Designing an antibody Fv against TatB

A glutamate stands out from a helix on the preprotein translocase subunit TatB from Haematobacter, with a histidine and a phenylalanine about one turn away. That helix and its neighboring loops and strands form the site for this antibody Fv. All structures and binding outcomes here are computed predictions, and none comes from an experiment.

The target sequence, possibly a single domain of the protein, is: MWDEDLDARDLRCPLPALRAQKRLARLSPGKVLRVLATDPMARIDIPHFCTETGHRLLESHENGVEITFLIQARG

The starting design is: VH: QVQLQESGGGLVQPRGSLKLSCAASGFTFRDYTMNWVRQAPGKGLEWVARILKPRYGSATYYADSVRDRFTISRDDSQSMLYLQMNNLKTEDTGIYYCVRLAFGSDKDYWGQGTTLTVSS VL: DIQLTQSPSSLAVSAGEKVTMNCKSSQNLYLPVNKKNFLAWYRQKPGQSPKLLIYWASTRASGVPDRFTGSGSGTDFTLTISSVQAEDLAVYYCKQYLGLVTFGGGTKLEIK

Modelled complex:
Amino acid sequence: MWDEDLDARDLRCPLPALRAQKRLARLSPGKVLRVLATDPMARIDIPHFCTETGHRLLESHENGVEITFLIQARG
Amino acid sequence: QVQLQESGGGLVQPRGSLKLSCAASGFTFRDYTMNWVRQAPGKGLEWVARILKPRYGSATYYADSVRDRFTISRDDSQSMLYLQMNNLKTEDTGIYYCVRLAFGSDKDYWGQGTTLTVSS
Amino acid sequence: DIQLTQSPSSLAVSAGEKVTMNCKSSQNLYLPVNKKNFLAWYRQKPGQSPKLLIYWASTRASGVPDRFTGSGSGTDFTLTISSVQAEDLAVYYCKQYLGLVTFGGGTKLEIK
């Protein structure tokens, strides 16, 4: 379901997006990065980051305070 | 008041080049991602290019129709957005808008547009 | 790329009539974490720049009259004008912003 993990829990926005950008830049096109976040603002910041960069936000799920994003690297 | 003012349009022969400019005012330019959107005569809107805010490294993105021919750039000290257009084709004819697109709000700002005509 | 198909391409109605136009997306625009659809509607009057009418599929932008209603979810979206006014003569575009922005082909509204 995904190829790499990024644990961005306990980081405040925009840090989860900035870390994701660095990792996604090194992934082969089509590979999927799973991002874990706990900052509630990630609900807005990560989708916005995907819109701006063209990385494809495939899924997003909440489980308590934890938010999981699956982001596919743009080709 | 947010204002976006495009300039640099004109008549160009096929395979020619032209550089568009957009002067921005009324907001902190370096904090915003910027876009060019075009519209051929009598046709719909087509997103052309995007340049991210400096916080995200001013990364650039292009529609397939203009990739490798167009270069978007920004000068944050002067609050200017640019579009260098090379190897122009008749299909590139249209009005070019400088745009600050909203995300999750109604703060969407468009310039008046500048017209490019590519004709032999 | 996320493709948006608008229908009809054009229509003409009398002032006061109800108008419905559609936008279909090649991909699901609903994101559960946001509980939002990443779709917007724009109006472009003759000779003018596009103006944002609706964002998040159904939220009216400031200053947009109540007669404009956006609806739909997922892949199918509708813009409704409940009682068309003469000033509504325009082309209407849908836009998606889940990925890199794309626009629909537009629906041209004429007033008889």

Binder residues are marked HC for heavy chain or LC for light chain, and unmarked residues belong to the target. Numbering runs sequentially along each chain.

At the start, HC Thr33 and HC Leu52 meet the glutamate, Glu52, while HC Arg50 hydrogen bonds to the backbone of Thr51. HC Tyr56 lies against Leu18, and HC Phe103 covers Pro47, His48 and Thr51. The CDR-L1 loop reaches Arg43, Pro47, Leu57 and Ser60.

What does LC F38L do in CDR-L1? Predicted affinity is higher, and this variant becomes the running best. LC Phe38 rests on Pro47, whereas the smaller leucine has no lasting target contact. Elsewhere, HC Lys53 gains a salt bridge to Glu52, and HC Phe103 and LC Trp56 reach Ile44, although HC Thr33 stops packing against Glu52. Removing the ring may let its neighbors settle more favorably.

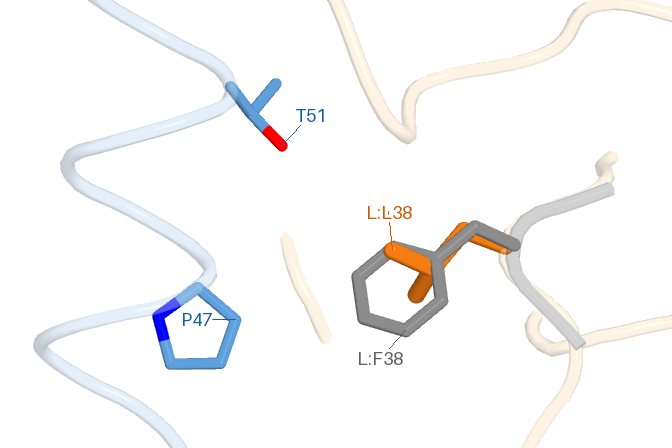
LC F38L is shown near Pro47 and Thr51, with the old side chain gray, the new one orange and target residues blue. Throughout, dashed lines are the polar contacts of just the one model drawn; the text counts only contacts that most of the models share.

How does LC L98H fare in CDR-L3? It scores below the running best and is dropped. The backbone of LC Leu98 hydrogen bonds to Thr51, but histidine only grazes that residue. Since the lost bond comes from the backbone, the new side chain probably acts by nudging the loop.

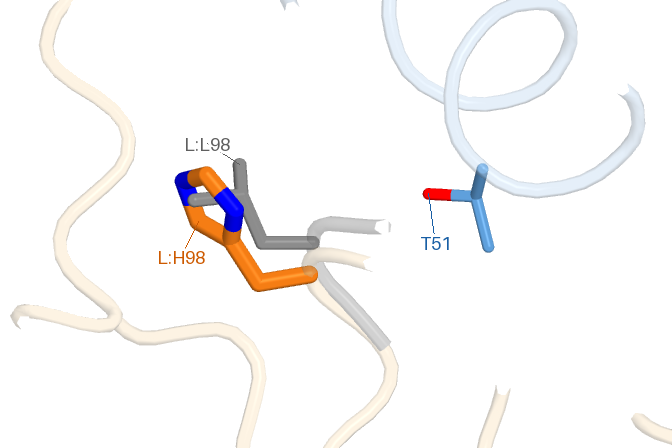
LC L98H is shown beside Thr51.

What follows from HC Y56F, which removes a hydroxyl in CDR-H2? Predicted binding is about the same, so the running best stays. Phenylalanine keeps the contacts with Leu18, Gln21 and Phe49, including the hydrogen bond from its own backbone to Gln21. It adds Ala17, while LC Trp56 loses Ile44. The hydroxyl appears dispensable here.

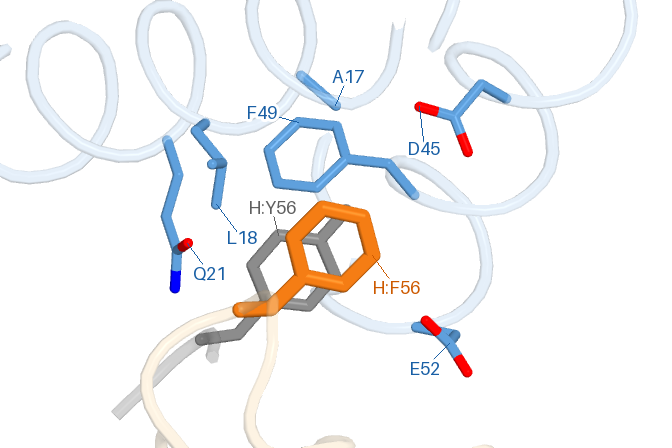
HC Y56F is shown among Ala17, Leu18, Gln21 and Phe49.

What happens with LC V33Q in CDR-L1? Predicted binding is much weaker, and valine stays. LC Val33 sits against Arg43, Ser60 and Glu62, with its backbone hydrogen bonded to Ser60. With glutamine, the binder cannot be placed reliably. A longer, polar side chain may fit poorly where compact valine sits.

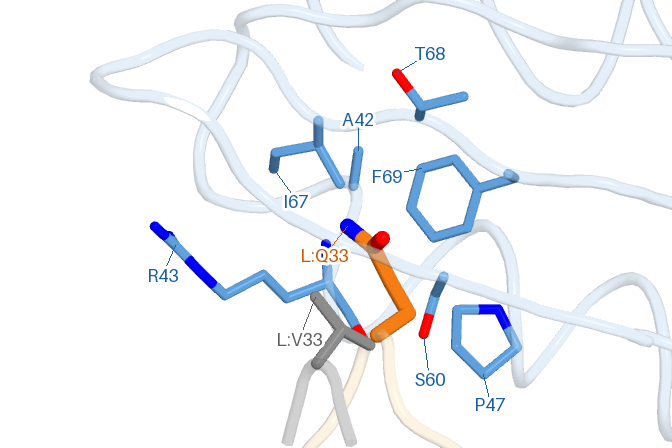
LC V33Q is overlaid on the earlier pose near Arg43, Pro47 and Ser60.

How does HC F103L compare in CDR-H3? It is favored by the calculation and joins LC F38L in the running best. Phenylalanine spans Ile44, Pro47, His48 and Thr51, while leucine keeps only Thr51, and the binder shifts. HC Thr33 packs against Glu52 again, HC Lys53 trades its Glu52 salt bridge for a hydrogen bond to His48, and HC Tyr56 bonds to the Asp45 backbone. HC Arg50 lets go of the Thr51 backbone, and HC Arg55 leaves Leu18. The benefit seems to come from the new seating as a whole.

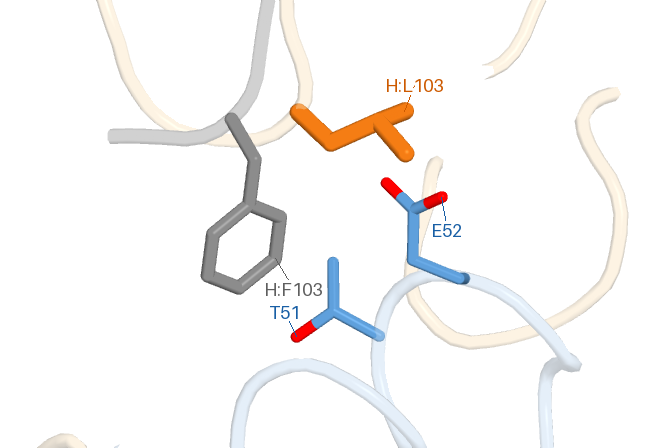
HC F103L is shown near Thr51 and Glu52, with the old binder overlaid on the new pose.

What does HC K53S do in CDR-H2? Predicted affinity is far lower, and the mutation is discarded. Lysine lies along His48 and hydrogen bonds to it, whereas the serine variant has no dependable placement. Serine is probably too short to reach the helix.

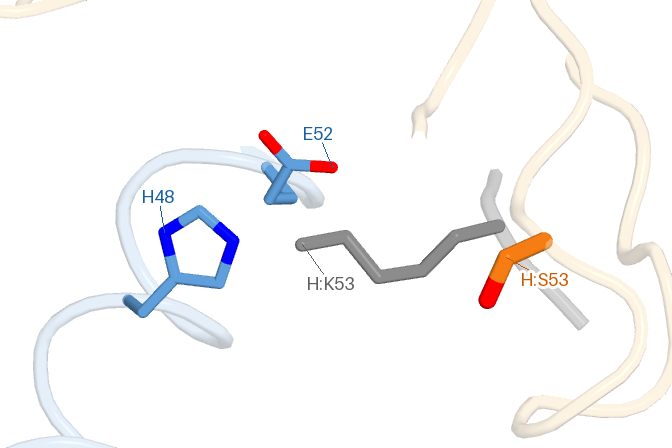
HC K53S is overlaid on the earlier pose beside His48 and Glu52.

What comes of combining HC T33A, LC L31F and LC L100F? The variant scores far below the running best and is set aside. Beforehand, HC Thr33 hydrogen bonds to Glu52, LC Leu31 brushes Leu57, and LC Leu100 leans on Arg74. Afterward, the binder's position is uncertain. The lost hydroxyl or either added ring could be responsible.

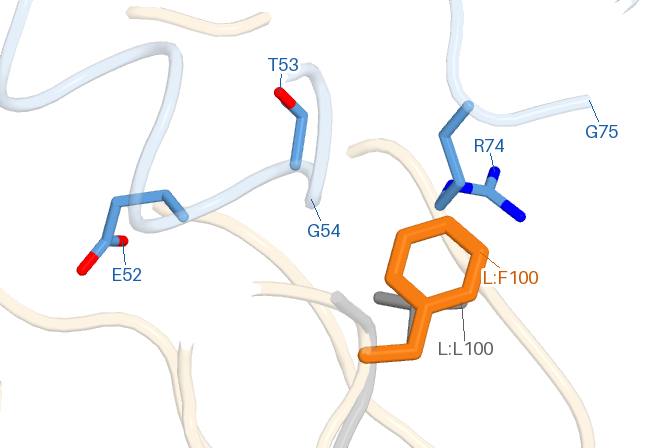
LC L100F is overlaid on the earlier pose near Thr53, Gly54 and Arg74.

And how do LC L31S, LC L98I and LC L100T fare together? They are strongly disfavored by the calculation, so the leucines stay. LC Leu31 lightly touches Leu57, LC Leu98 lies against Arg56, and LC Leu100 meets Arg74, but the variant yields no trustworthy complex. Leucine can cover the carbon stretch of an arginine, which shorter or differently branched side chains may do less well.

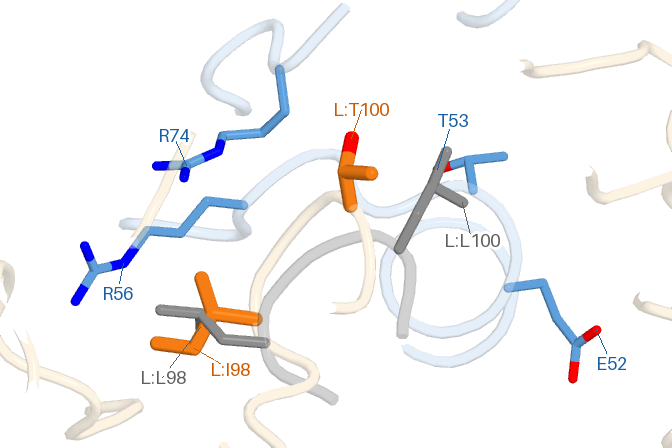
LC L98I and LC L100T are shown with Glu52, Thr53, Arg56 and Arg74.

What does LC L31F do alone? Predicted binding is much weaker, and leucine is retained. Where leucine only skims Leu57, the ring presses against Pro47, Thr51 and Leu57. HC Tyr56 and HC Leu103 gain Glu52, and LC Val33 gains Pro47, but HC Leu103 loses Thr51. These mostly added contacts do not readily explain the drop, though this mutation could account for the result of the earlier combination containing it.

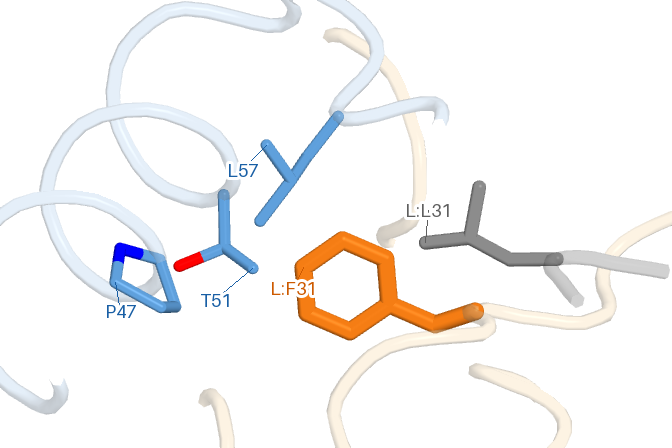
LC L31F is shown with Pro47, Thr51 and Leu57.

What happens when HC K53R, HC Y56F and LC N34Q come together? Predicted affinity is far higher, and all three enter the running best. HC Arg53 keeps the hydrogen bond that lysine makes to His48 and adds a salt bridge to Glu52, as its broad, charged tip can serve both partners. HC Phe56 gives up tyrosine's hydrogen bonds to Asp45 but still lies against Asp45, His48 and Phe49, and now also Ala17 and Glu52. HC Leu103 gains Glu52 too. Neither LC Asn34 nor its replacement holds a steady contact. The arginine is a plausible source of the gain, but no variant isolates it.

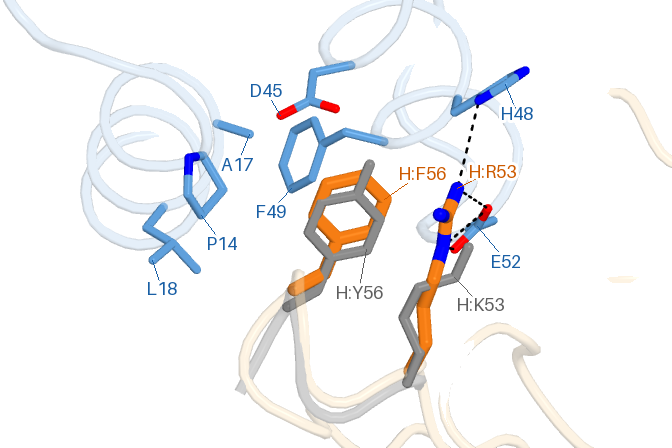
HC Y56F and HC K53R are shown among Ala17, Asp45, His48, Phe49 and Glu52.

How does the combination of HC F56S, HC L103F and LC L31F compare? It scores far below the running best and is dropped. HC Ser56 replaces broad ring packing with faint touches on Leu18, Gln21 and Glu52. HC Phe103 keeps Thr51 but exchanges Glu52 for His48, and LC Phe31 leaves Arg56 for Pro47, Thr51 and Leu57. HC Arg53 loses its bonds to His48 and Glu52, while HC Arg67 approaches the like charge of Arg74. Any of these changes could contribute.

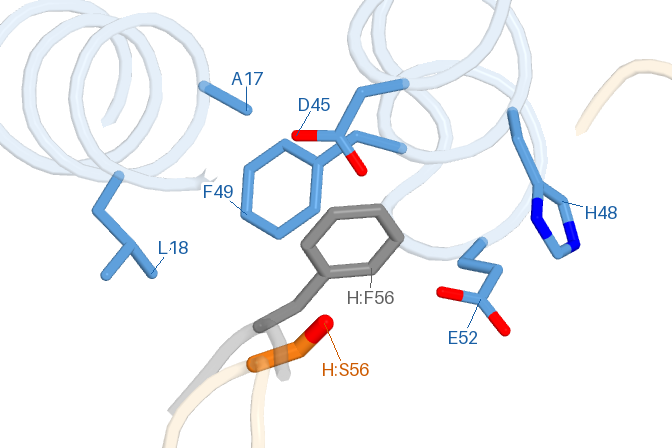
HC F56S is shown with Ala17, Leu18, Asp45, His48, Phe49 and Glu52.

What is the effect of a negative charge from LC L31D? Predicted affinity is much lower, and the running best is unchanged. Leucine rests against Arg56, but aspartate forms no salt bridge there and only grazes Leu57, while LC Pro32 picks up Leu58. Taken with the phenylalanine result, this suggests that the position suits a nonpolar side chain of moderate size.

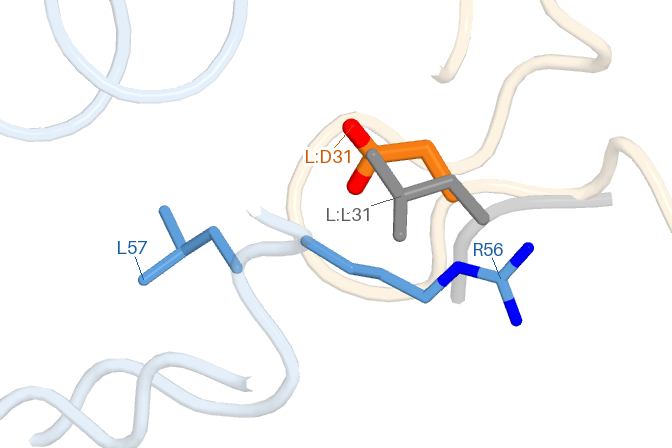
LC L31D is shown beside Arg56 and Leu57.

What do HC R50H, HC R55Y and LC V33S do together? The calculation strongly disfavors them, and none is kept. In the running best, HC Arg50 hydrogen bonds to the Glu52 backbone, HC Arg55 touches Pro14 and forms a salt bridge with Asp45, and LC Val33 meets Leu57. The variant finds no reliable arrangement, so the cost cannot be assigned to one mutation.

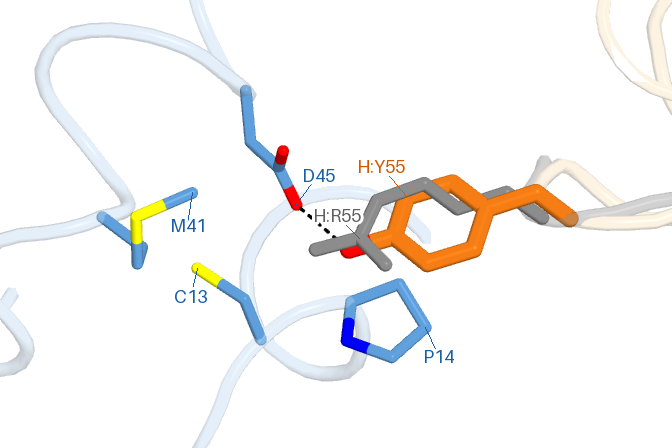
HC R55Y is shown near Cys13, Pro14, Met41 and Asp45.

How do HC L52P, LC L31H and LC G99K fare? Predicted binding is far weaker, and the variant is discarded. HC Leu52 normally lies against Glu52, LC Leu31 against Arg56, and LC Gly99 just reaches Gly54. The new complex is too uncertain to read. Proline could distort CDR-H2, histidine could upset nonpolar packing, and lysine could crowd the space around glycine.

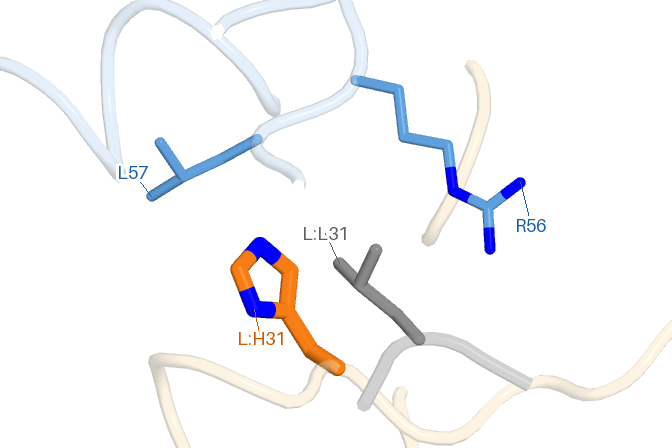
LC L31H is shown beside Arg56 and Leu57.

What does HC R55Y do by itself? It scores about level with the running best, and arginine stays. Tyrosine keeps the Pro14 contact and replaces the Asp45 salt bridge with packing and a hydrogen bond, while HC Arg53 loses its bond to His48. A positive charge seems optional here, so the earlier triple containing this mutation probably suffers from its other changes or their combination.

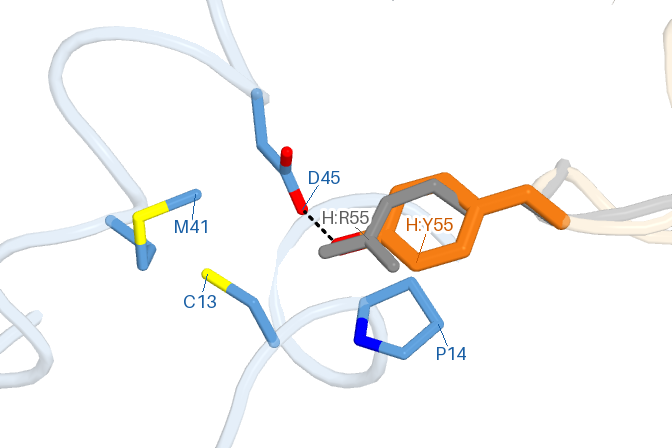
The single mutation HC R55Y is shown with Cys13, Pro14, Met41 and Asp45.

What results from HC F56H, HC L103S and LC V33I? Predicted affinity is far lower, and none carries forward. The original residues provide nonpolar contact, with HC Phe56 around Ala17 and Phe49, HC Leu103 on Thr51 and Glu52, and LC Val33 on Leu57. No credible placement emerges for the variant. The more polar HC side chains may undermine this packing, although the larger isoleucine could also matter.

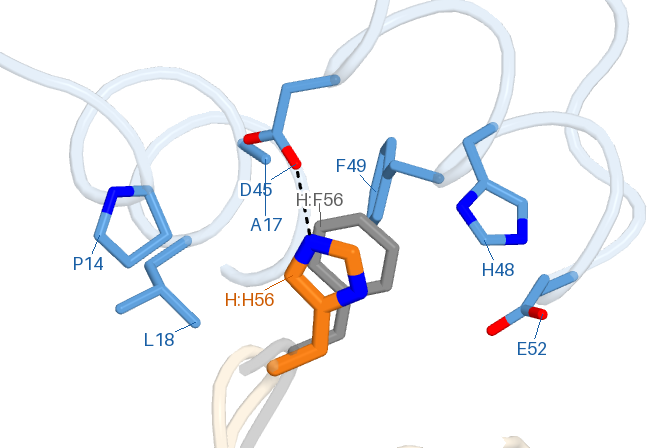
HC F56H is shown among Ala17, Asp45, His48, Phe49 and Glu52.

How does HC R50N compare in CDR-H2? Predicted binding is weaker, so arginine remains. Asparagine preserves the hydrogen bond to the Glu52 backbone, but the binder moves. HC Phe56 gains Pro14, Leu18 and Gln21, while HC Arg53 loses its bonds to His48 and Glu52, and HC Arg55 loses its Asp45 salt bridge. Making the same bond with a shorter side chain may pull the loop away from its other partners.

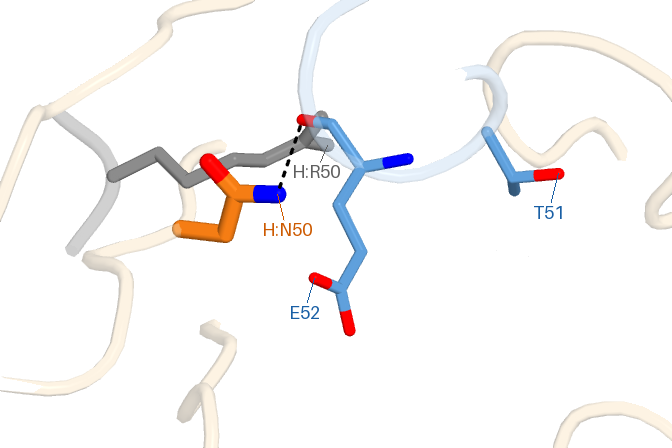
HC R50N is shown beside Thr51 and Glu52.

The overall best design carries HC K53R, HC Y56F, HC F103L, LC N34Q and LC F38L. Its predicted binding is far stronger than that of the start, and its interface is modelled with confidence.

Its sequence is: VH: QVQLQESGGGLVQPRGSLKLSCAASGFTFRDYTMNWVRQAPGKGLEWVARILRPRFGSATYYADSVRDRFTISRDDSQSMLYLQMNNLKTEDTGIYYCVRLALGSDKDYWGQGTTLTVSS VL: DIQLTQSPSSLAVSAGEKVTMNCKSSQNLYLPVQKKNLLAWYRQKPGQSPKLLIYWASTRASGVPDRFTGSGSGTDFTLTISSVQAEDLAVYYCKQYLGLVTFGGGTKLEIK

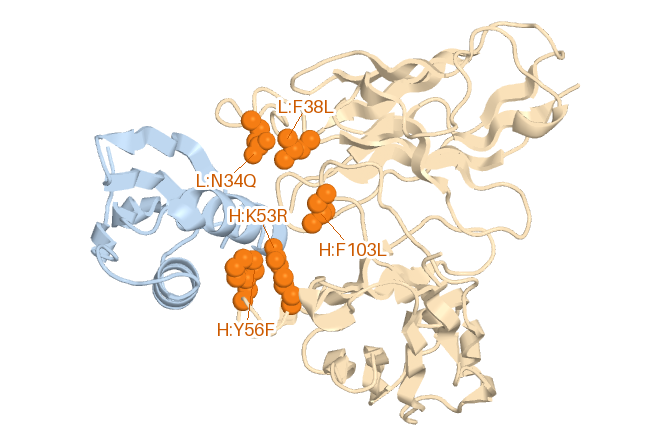
The whole final complex is shown with the target pale blue, the binder pale orange and side chains that differ from the start as orange spheres.

The predictions favor a binder that surrounds Glu52 and engages the helix around it. HC Thr33 hydrogen bonds to the glutamate, the long HC Arg50 reaches its backbone, HC Arg53 links it with His48, and HC Leu52 and HC Leu103 pack alongside. HC position 56 appears to suit phenylalanine or tyrosine against Phe49 and its neighbors, while HC position 55 accepts arginine or tyrosine facing Pro14 and Asp45. On the light chain, the favored design sets LC Leu31 and LC Leu98 against Arg56, LC Val33 against Leu57 and LC Leu100 against Arg74.

The calculation prefers leucine to phenylalanine at HC position 103 and LC positions 31 and 38, even though the rings touch more of the target. It disfavors shortening HC position 50 to asparagine or HC position 53 to serine. It also argues against aspartate at LC position 31, glutamine at LC position 33 and histidine at LC position 98, where modest nonpolar side chains are predicted to serve better.